Shaping a minibinder for a RimJ/RimL family acetyltransferase

A tryptophan on a helix is the landmark of the site we are studying. It belongs to our target, a protein N-acetyltransferase of the RimJ/RimL family from the FCB group of bacteria, and facing it is a 64-residue minibinder. Every structure and binding effect here is inferred by computation, and none is measured.

Target sequence: MIVKIRPLQEQDAYTSVKWRNDPEVFKYTGNTYKNEILLETELAWINRVIKNENEYRCAILADGVYVGNIYLTDITNESAEYHIFIGNKDYWGKGVAKQASLQILQYAFQKLKLKLVHLRVNRKNDSAIHLYKKIGFVEDSIDGDWILMLKKQVAQ

Starting binder: MTEMERLMKEVEENLTDEEKVRDLVRRMFKLSIFALDAIQDIFERHGKEMPRELQVFFMDVLGI

Predicted complex (target, then binder):
Amino acid sequence: MIVKIRPLQEQDAYTSVKWRNDPEVFKYTGNTYKNEILLETELAWINRVIKNENEYRCAILADGVYVGNIYLTDITNESAEYHIFIGNKDYWGKGVAKQASLQILQYAFQKLKLKLVHLRVNRKNDSAIHLYKKIGFVEDSIDGDWILMLKKQVAQ
Amino acid sequence: MTEMERLMKEVEENLTDEEKVRDLVRRMFKLSIFALDAIQDIFERHGKEMPRELQVFFMDVLGI
């Protein structure tokens, strides 16, 4: 399976809106979402976020199929926040997230020259925590419902 | 008054200011994973439906 990341595009909303309306995709958010998200709402969101120069937002492709999103947000000179989700459930448990993560972390450390990438994960989400540890993130602290995890640039 | 209570009061006072509400939502979420339920309740108490754009923004803050 060939996994690639590319910048998020407006037409990706036609697929990603389906994921927003799938409760299995977001079960660890802890919230009850009351409204169906319409395509026009997703289009407005995607057009707004792809213009944000403090972020690097990518689509994940597995054998050319758009299957999820991976982002760096709150990018500074030294750090960024990392986000990933695989919206296409047929691609869960197949190493897609790990391959995409290694690519965006290479971009973060080599292209952006960041020293630190961090994430927040629901402390009950054991499968995600195990994945992040395999990628090289370490637990830093617990803040309520969240575990904060860090990955630092390896010194020369 | 807790920081969450202060943020909720600011949301209630600024329901029509989309940019300000989005900033407040981000700050509330960092304090509690249940921020969406709290914001929904504020809108309902004022006889308003929470905008779908705000729901998507909240999901985006969660990384979805």
């Amino acid at each position: 399976m060939i996994v690639k990341i590319r910048p998020l595009q407006e037409q990706d909303a036609y697929t990603s809106v389906k994921w927003r309306n799938d409760p299995e995709v977001f079960k660890y958010t802890g919230n009850t979402y009351k409204n169906e998200i319409l395509l026009e709402t997703e289009l407005a969101w995607i057009n707004r976020v792809i213009k944000n120069e403090n972020e690097y937002r990518c689509a994940i492709l597995a054998d050319g199929v758009y299957v999820g999103n991976i982002y760096l947000t709150d990018i500074t000179n030294e750090s960024a926040e990392y986000h990933i989700f695989i919206g296409n459930k047929d691609y869960w448990g197949k190493g897609v997230a790990k391959q995409a993560s290694l690519q965006i972390l290479q971009y973060a450390f080599q292209k952006l020259k960041l020293k630190l990438v961090h994430l927040r994960v629901n402390r009950k989400n054991d499968s995600a925590i195990h994945l992040y540890k395999k990628i090289g993130f370490v637990e830093d602290s617990i803040d309520g419902d969240w575990i904060l995890m860090l990955k630092k640039q390896v010194a020369q | 008054m807790t920081e969450m209570e202060r943020l909720m009061k600011e949301v209630e006072e600024n329901l029509t200011d989309e940019e300000k509400v989005r900033d407040l939502v981000r700050r509330m979420f960092k304090l509690s994973i249940f921020a969406l339920d709290a914001i929904q309740d504020i809108f309902e108490r004022h006889g308003k439906e929470m905008p779908r754009e705000l729901q998507v923004f909240f999901m985006d803050v969660l990384g979805i």

We compare each variant with the reference, the best design so far, beginning with this one. Mutations are always in the binder, as is any residue not marked as the target's.

Problem: Is the L36F+M50H variant predicted to hold onto the target as well as before?

Solution: No, it holds on less well in the model. L36, in helix 3, rests against target N31 and Y33, while loop residue M50 only grazes target N35. The variant has no reliable placement. The larger ring at 36 may fit badly, but we cannot separate the two mutations, and we keep neither.

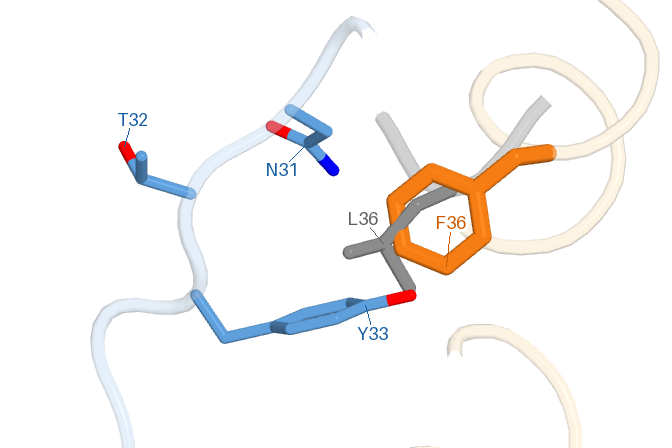
L36F beside target N31, T32 and Y33, with the old side chain gray, the new one orange and the target's residues blue. These views use one predicted model apiece and draw its polar contacts as dashes; some don't hold up in repeat predictions, and the text doesn't count them.

Problem: Tell me what I33T+V56K does to predicted affinity for the target.

Solution: It lowers it sharply. Loop residue I33 lies against target T29, D145 and W146, and V56, in helix 4, nestles among target R20, I37 and W45. The variant cannot be placed with confidence. Threonine offers less nonpolar surface, and lysine would bring a positive charge near target R20, so either could be responsible.

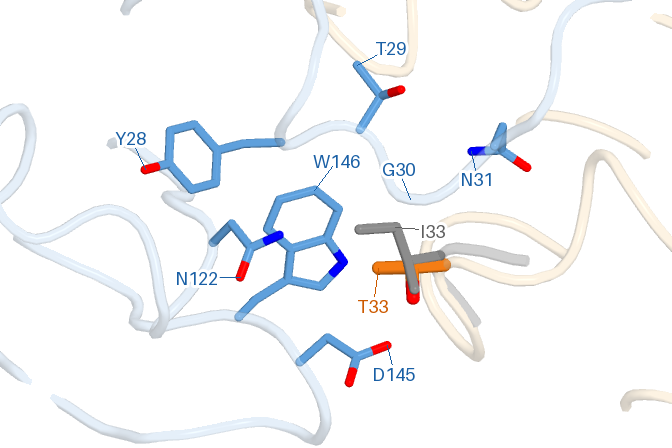
I33T laid onto the earlier pose, near target T29, N31, D145 and W146.

Problem: In the computational model, does F34Y+D60R tighten or loosen the complex?

Solution: It loosens it greatly, leaving no trustworthy pose. Loop residue F34 touches target G30. D60, in helix 4, lies against target W45, hydrogen bonds to it and forms a salt bridge with target R57. Arginine would turn that attraction into repulsion, a plausible cause, although the added hydroxyl at 34 may also matter.

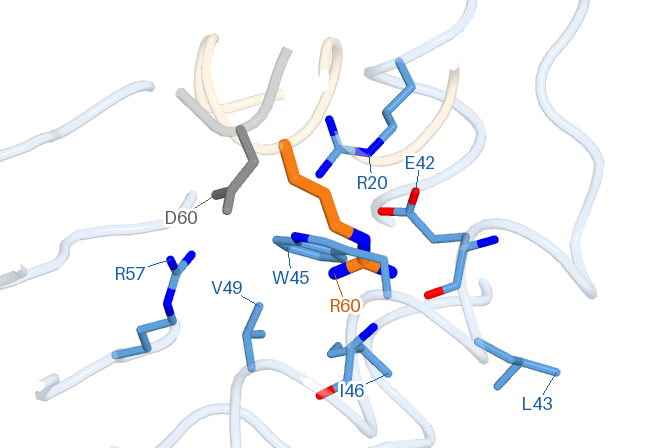
D60R laid onto the earlier pose, near target R20, W45 and R57.

Problem: Would you kindly tell me whether F29Y+F34S is expected to bind more tightly or more loosely than the reference?

Solution: More tightly. In helix 2, F29 leans on target W146, whereas Y29 lies against target E81 and R120, with a backbone hydrogen bond to the arginine. S34 trades the ring's contact with target G30 for a hydrogen bond to target D143, which now also bonds to S32 and the backbone of I33. A small hydroxyl seems well suited to that carboxylate, though the gain belongs to the pair. This variant becomes the reference.

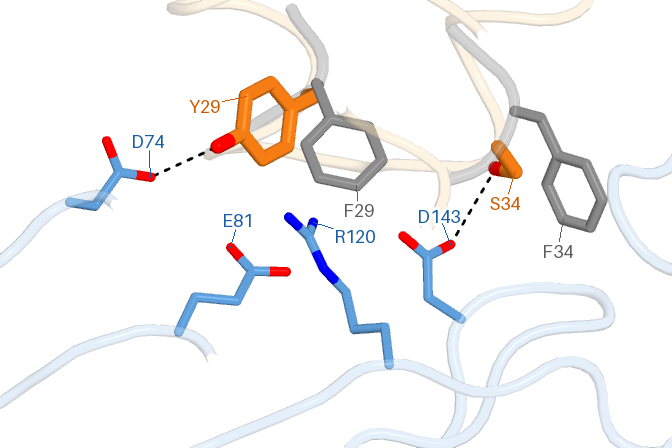
F29Y+F34S with the old binder laid onto the new pose, near target E81, R120 and D143.

Problem: Is I33E+I64E predicted to be a poorer binder than the reference?

Solution: Yes, a far poorer one, with no dependable pose. In the reference, I33 rests on target R120 and W146, and I64, at the chain's end, on target F26 and T29. Both touch aromatic rings, where a glutamate would probably shed water at a cost and get little back.

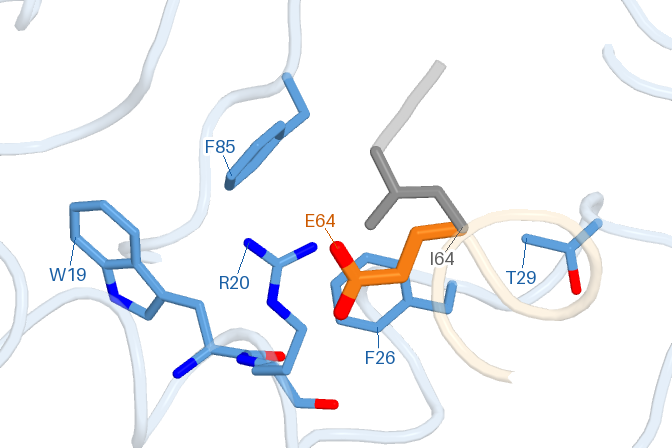
I64E laid onto the earlier pose, near target F26, T29 and F85.

Problem: Does the modelled D60L+V61S variant still hold on as well as before?

Solution: No, it holds on much less well, and its placement is uncertain. Leucine is close to aspartate in size but can neither hydrogen bond to target W45 nor pair with target R57. Its helix 4 neighbour V61 merely brushes target H83, so suspicion falls on position 60, without proof.

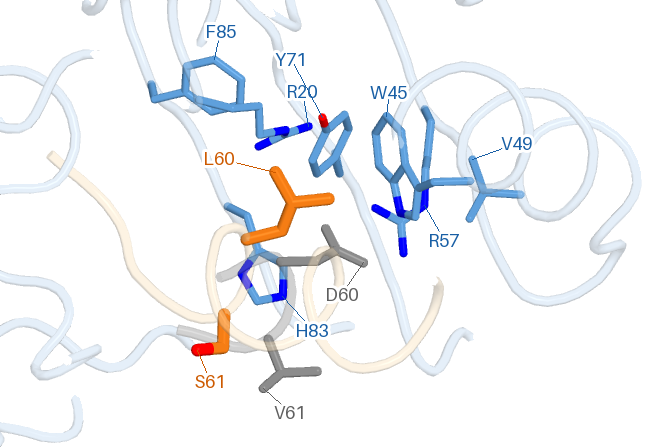
D60L+V61S near target W45, R57 and H83.

Problem: What does E49K+D60N do to computed affinity?

Solution: It lowers it steeply, and no convincing pose emerges. E49, in helix 3, hardly reaches target N35. Asparagine keeps the shape of D60 and can still hydrogen bond, which suggests that the charge facing target R57 matters. Both mutations make the binder more positive, however, and may share the blame.

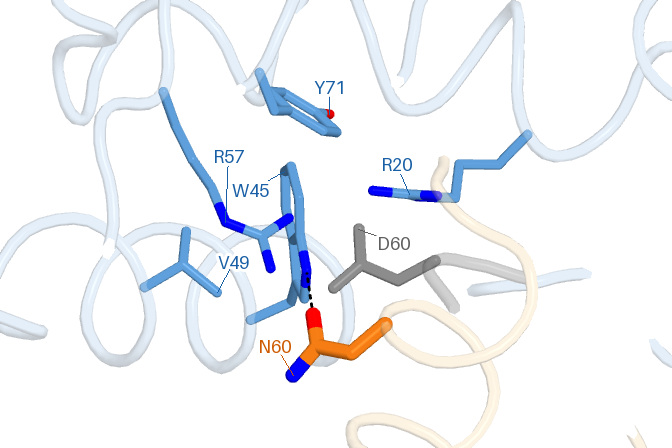
D60N near target R20, W45 and R57.

Problem: Does L31H+V56R tighten or loosen the modelled complex?

Solution: It loosens it severely, with no reliable pose to inspect. L31, in helix 2, only skims target D143, while V56 sits against target R20, I37 and W45. As with lysine earlier, a long cation seems ill suited to this snug spot beside an arginine, though in both cases a second mutation clouds the comparison.

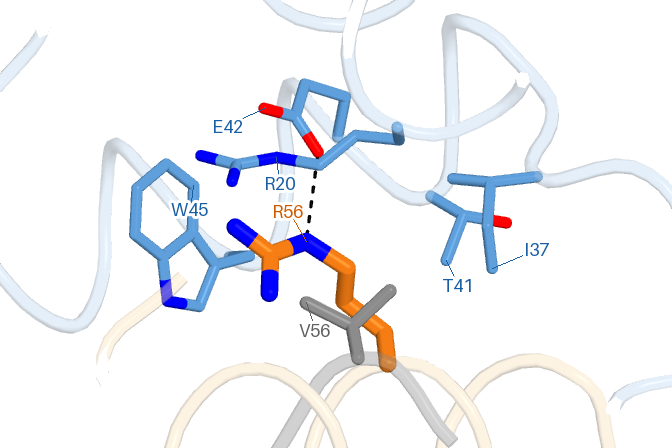
V56R among target R20, I37 and W45.

Problem: Could you tell me whether D60R alone is predicted to bind more tightly or more loosely?

Solution: Far more loosely, unfortunately, and the model cannot settle on a pose. With no second mutation involved, we can say that this change is enough. Presumably it forfeits the salt bridge and sets a positive charge against target R57.

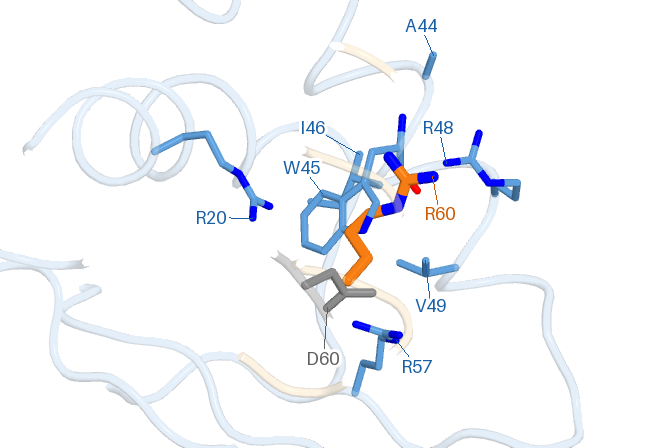
D60R laid onto the earlier pose, beside target W45, R48 and R57.

Problem: Is L31F a poorer binder than the reference in the model?

Solution: No, a roughly equivalent one. Leucine and phenylalanine both make only glancing contact with target D143, and elsewhere I64 slips off target T29. Position 31 appears too peripheral for the ring to matter, and the reference keeps its leucine.

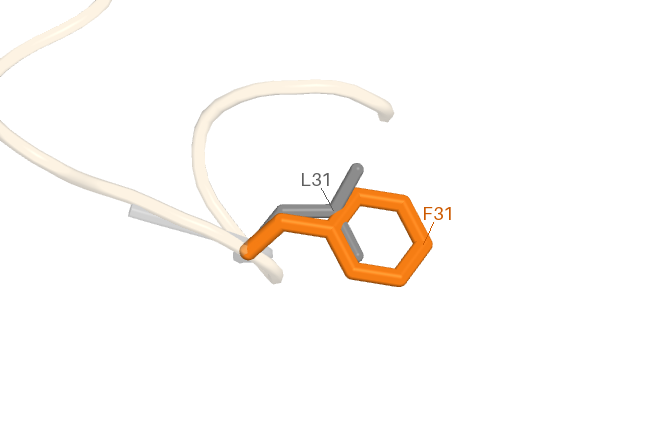
L31F, with no target residue near enough to be drawn.

Problem: Is the D60W variant expected to hold onto the target as well as before?

Solution: No, far less well. You might imagine its ring stacking on target W45, but no credible pose appears. Tryptophan is bulky and has no charge to offer target R57, so charge repulsion is apparently not required for a loss here.

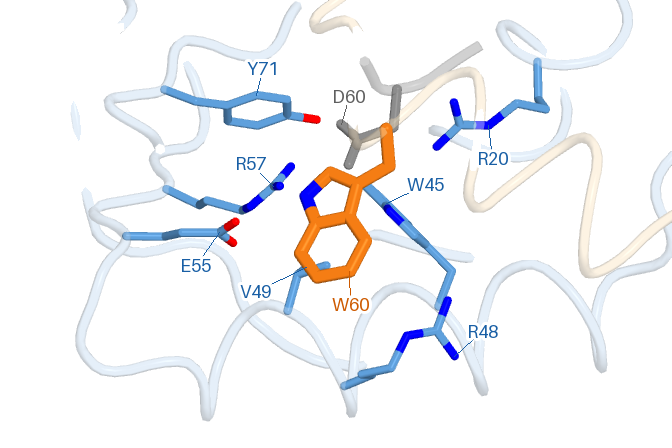
D60W laid onto the earlier pose, near target W45, R57 and Y71.

Problem: Tell me what Y29K does to predicted affinity.

Solution: It raises it greatly. Y29 lies against target E81 and R120, with a backbone hydrogen bond to the latter. K29 instead forms a salt bridge with target E81, which seems to outweigh the like charge of target R120 nearby. S34 also settles against target D143 and adds a backbone hydrogen bond to it. This single mutation earns the credit, and we carry it into the new reference.

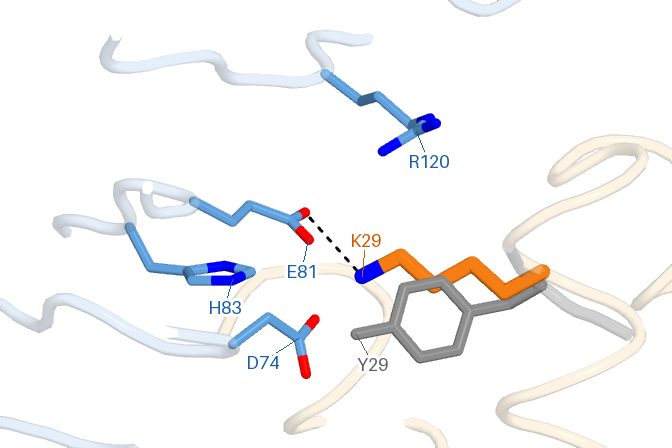
Y29K near target D74, E81, H83 and R120.

Problem: In the model, does K29Y+D37Y tighten or loosen the complex?

Solution: It loosens it markedly. Restoring tyrosine at 29 reduces the salt bridge with target E81 to a hydrogen bond. In helix 3, D37 grazes target G30 and N31, and Y37 is just as lightly engaged with target N122 and W146. E44 also loses its salt bridge to target K34. Undoing the previous gain probably explains much of the drop, though D37Y may contribute.

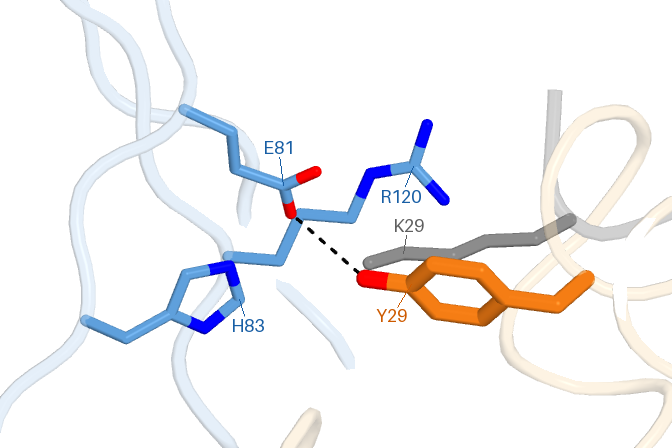
K29Y beside target E81, H83 and R120.

Problem: Would you tell me whether R22D+F58T is predicted to bind more tightly or more loosely than the reference?

Solution: Much more loosely. R22, in helix 2, sits near the like charge of target R48, but D22 finds no lasting partner there. Position 58, in helix 4, scarcely meets target Y33 with either side chain, and Q40 gains a hydrogen bond to the backbone of target T32. These contacts do not explain the loss. Perhaps F58 supports the binder's own fold, but that is conjecture.

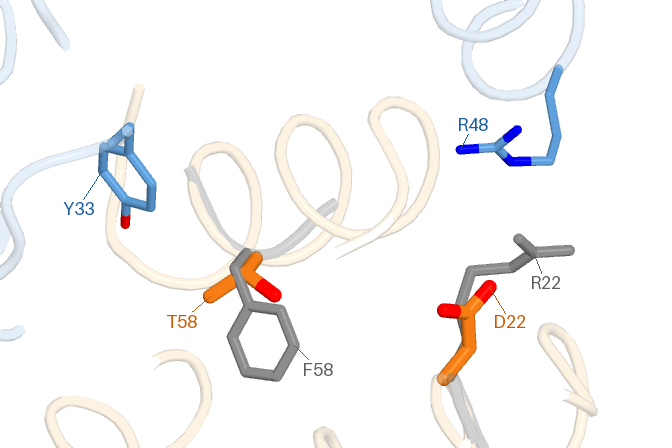
R22D+F58T with target Y33 and R48.

Problem: Is E49D+D60Y computed to be a poorer binder than the reference?

Solution: Yes, far poorer. D49 gives up only a faint contact with target N35. Y60 lies against target R20, I37, E42 and W45 and hydrogen bonds to that glutamate, but the salt bridge to target R57 and the hydrogen bond to target W45 are gone. The binder shifts, and K29 loses its bridge to target E81 too. Broader packing seems a poor exchange for those charge pairs.

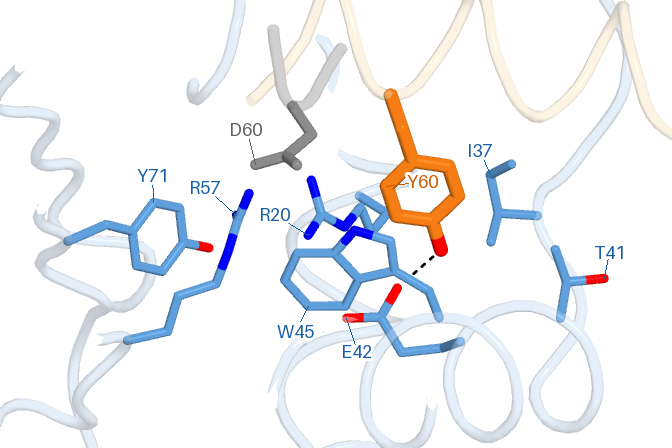
D60Y among target R20, I37, E42, W45 and R57.

Problem: Does the modelled K48D+R52Q variant still hold onto the target as well as before?

Solution: Yes, and even better. Position 48, in helix 3, has no stable target contact before or after. In helix 4, R52 lies along target N35, I37 and L38 and hydrogen bonds to the backbone of target E36. Q52 keeps that bond and adds others to target T41 and the backbone of target L38. An amide both donates and accepts hydrogen bonds, which may suit this target loop. The binder also shifts, so that E19 pairs with target R48 while E44 leaves target K34. We cannot apportion the gain, and both mutations enter the reference.

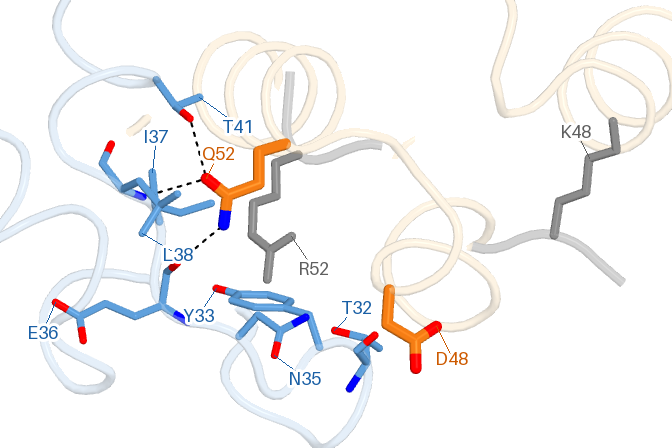
K48D+R52Q with target N35, E36, I37, L38 and T41.

Problem: What does R22M do to predicted affinity?

Solution: It leaves it about unchanged. R22 now rests against target R48 despite their like charges. M22 keeps that contact without the charge, and E53 gains a salt bridge to target R48. The contacts do not show why this brings no benefit. We retain R22.

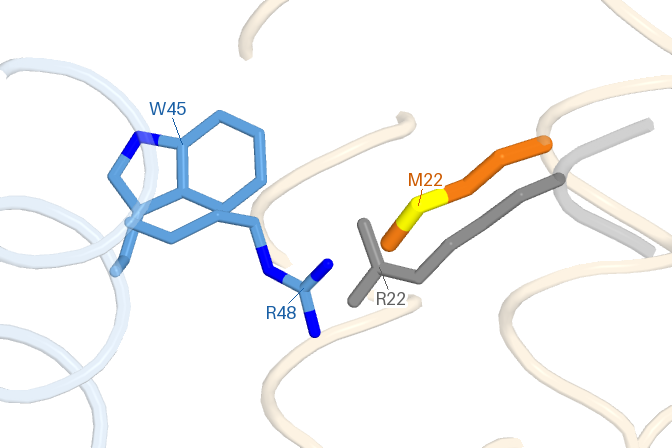
R22M near target W45 and R48.

Problem: Does S34V+Q52H tighten or loosen the computed complex?

Solution: It loosens it. V34 still touches target D143 but lacks serine's hydrogen bonds to it. H52 rests on target T41 without glutamine's bonds to target E36, L38 and T41. The backbones of K29 and S32 also let go of target R120, and that of I33 releases target D143. A new bond from Q40 to target W146 apparently cannot compensate, and either mutation could account for the decline.

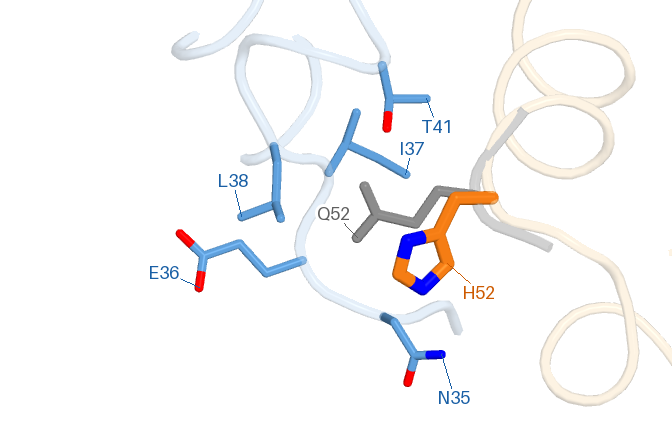
Q52H beside target E36, I37, L38 and T41.

Problem: Would you be so kind as to tell me whether E53D is expected to bind more tightly or more loosely?

Solution: Neither; it is predicted to bind about as well. E53, in helix 4, only brushes target T41, and D53 brushes target T41 and A44. Shortening a marginal side chain while keeping its charge seems to matter little, and the reference stands.

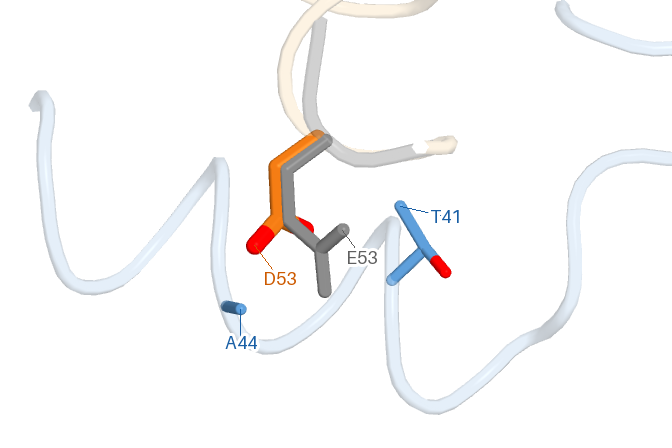
E53D near target T41 and A44.

Our best design overall is therefore the starting binder with F29K+F34S+K48D+R52Q. It is predicted to bind far better than the start, and its interface is modelled with confidence.

Final binder: MTEMERLMKEVEENLTDEEKVRDLVRRMKKLSISALDAIQDIFERHGDEMPQELQVFFMDVLGI

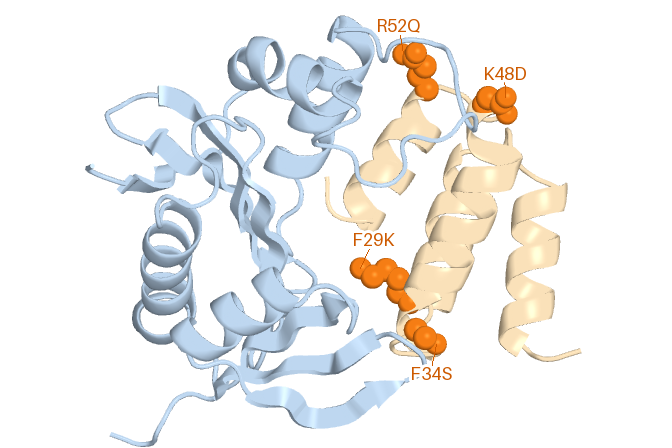
The whole final complex, with the target pale blue, the binder pale orange and the side chains that differ from the start as orange spheres.

What, then, does this target want from a binder? Around target W45, the predictions favor aspartate at 60, paired with target R57; every variant replacing it fares far worse, whether the substitute is positive, polar, aliphatic or aromatic. Beside it they favor nonpolar side chains, with V56, M59 and I64 covering target R20, F26, I37, W45 and F85. Glutamine at 52 appears to suit the backbone of the neighbouring target loop.

Along the target's strands, the predictions favor lysine at 29 facing target E81, the clearest single gain. They also favor designs with isoleucine at 33, against target W146 and L148, and serine at 34, bonded to target D143, although that evidence comes from paired mutations. Positions 22, 31 and 53 each tolerate the single change tried. The models argue against removing the charge at 60 or 29 and, less directly, against cations at 56, acids at 33 and 64, and side chains that surrender the hydrogen bonds at 34 and 52.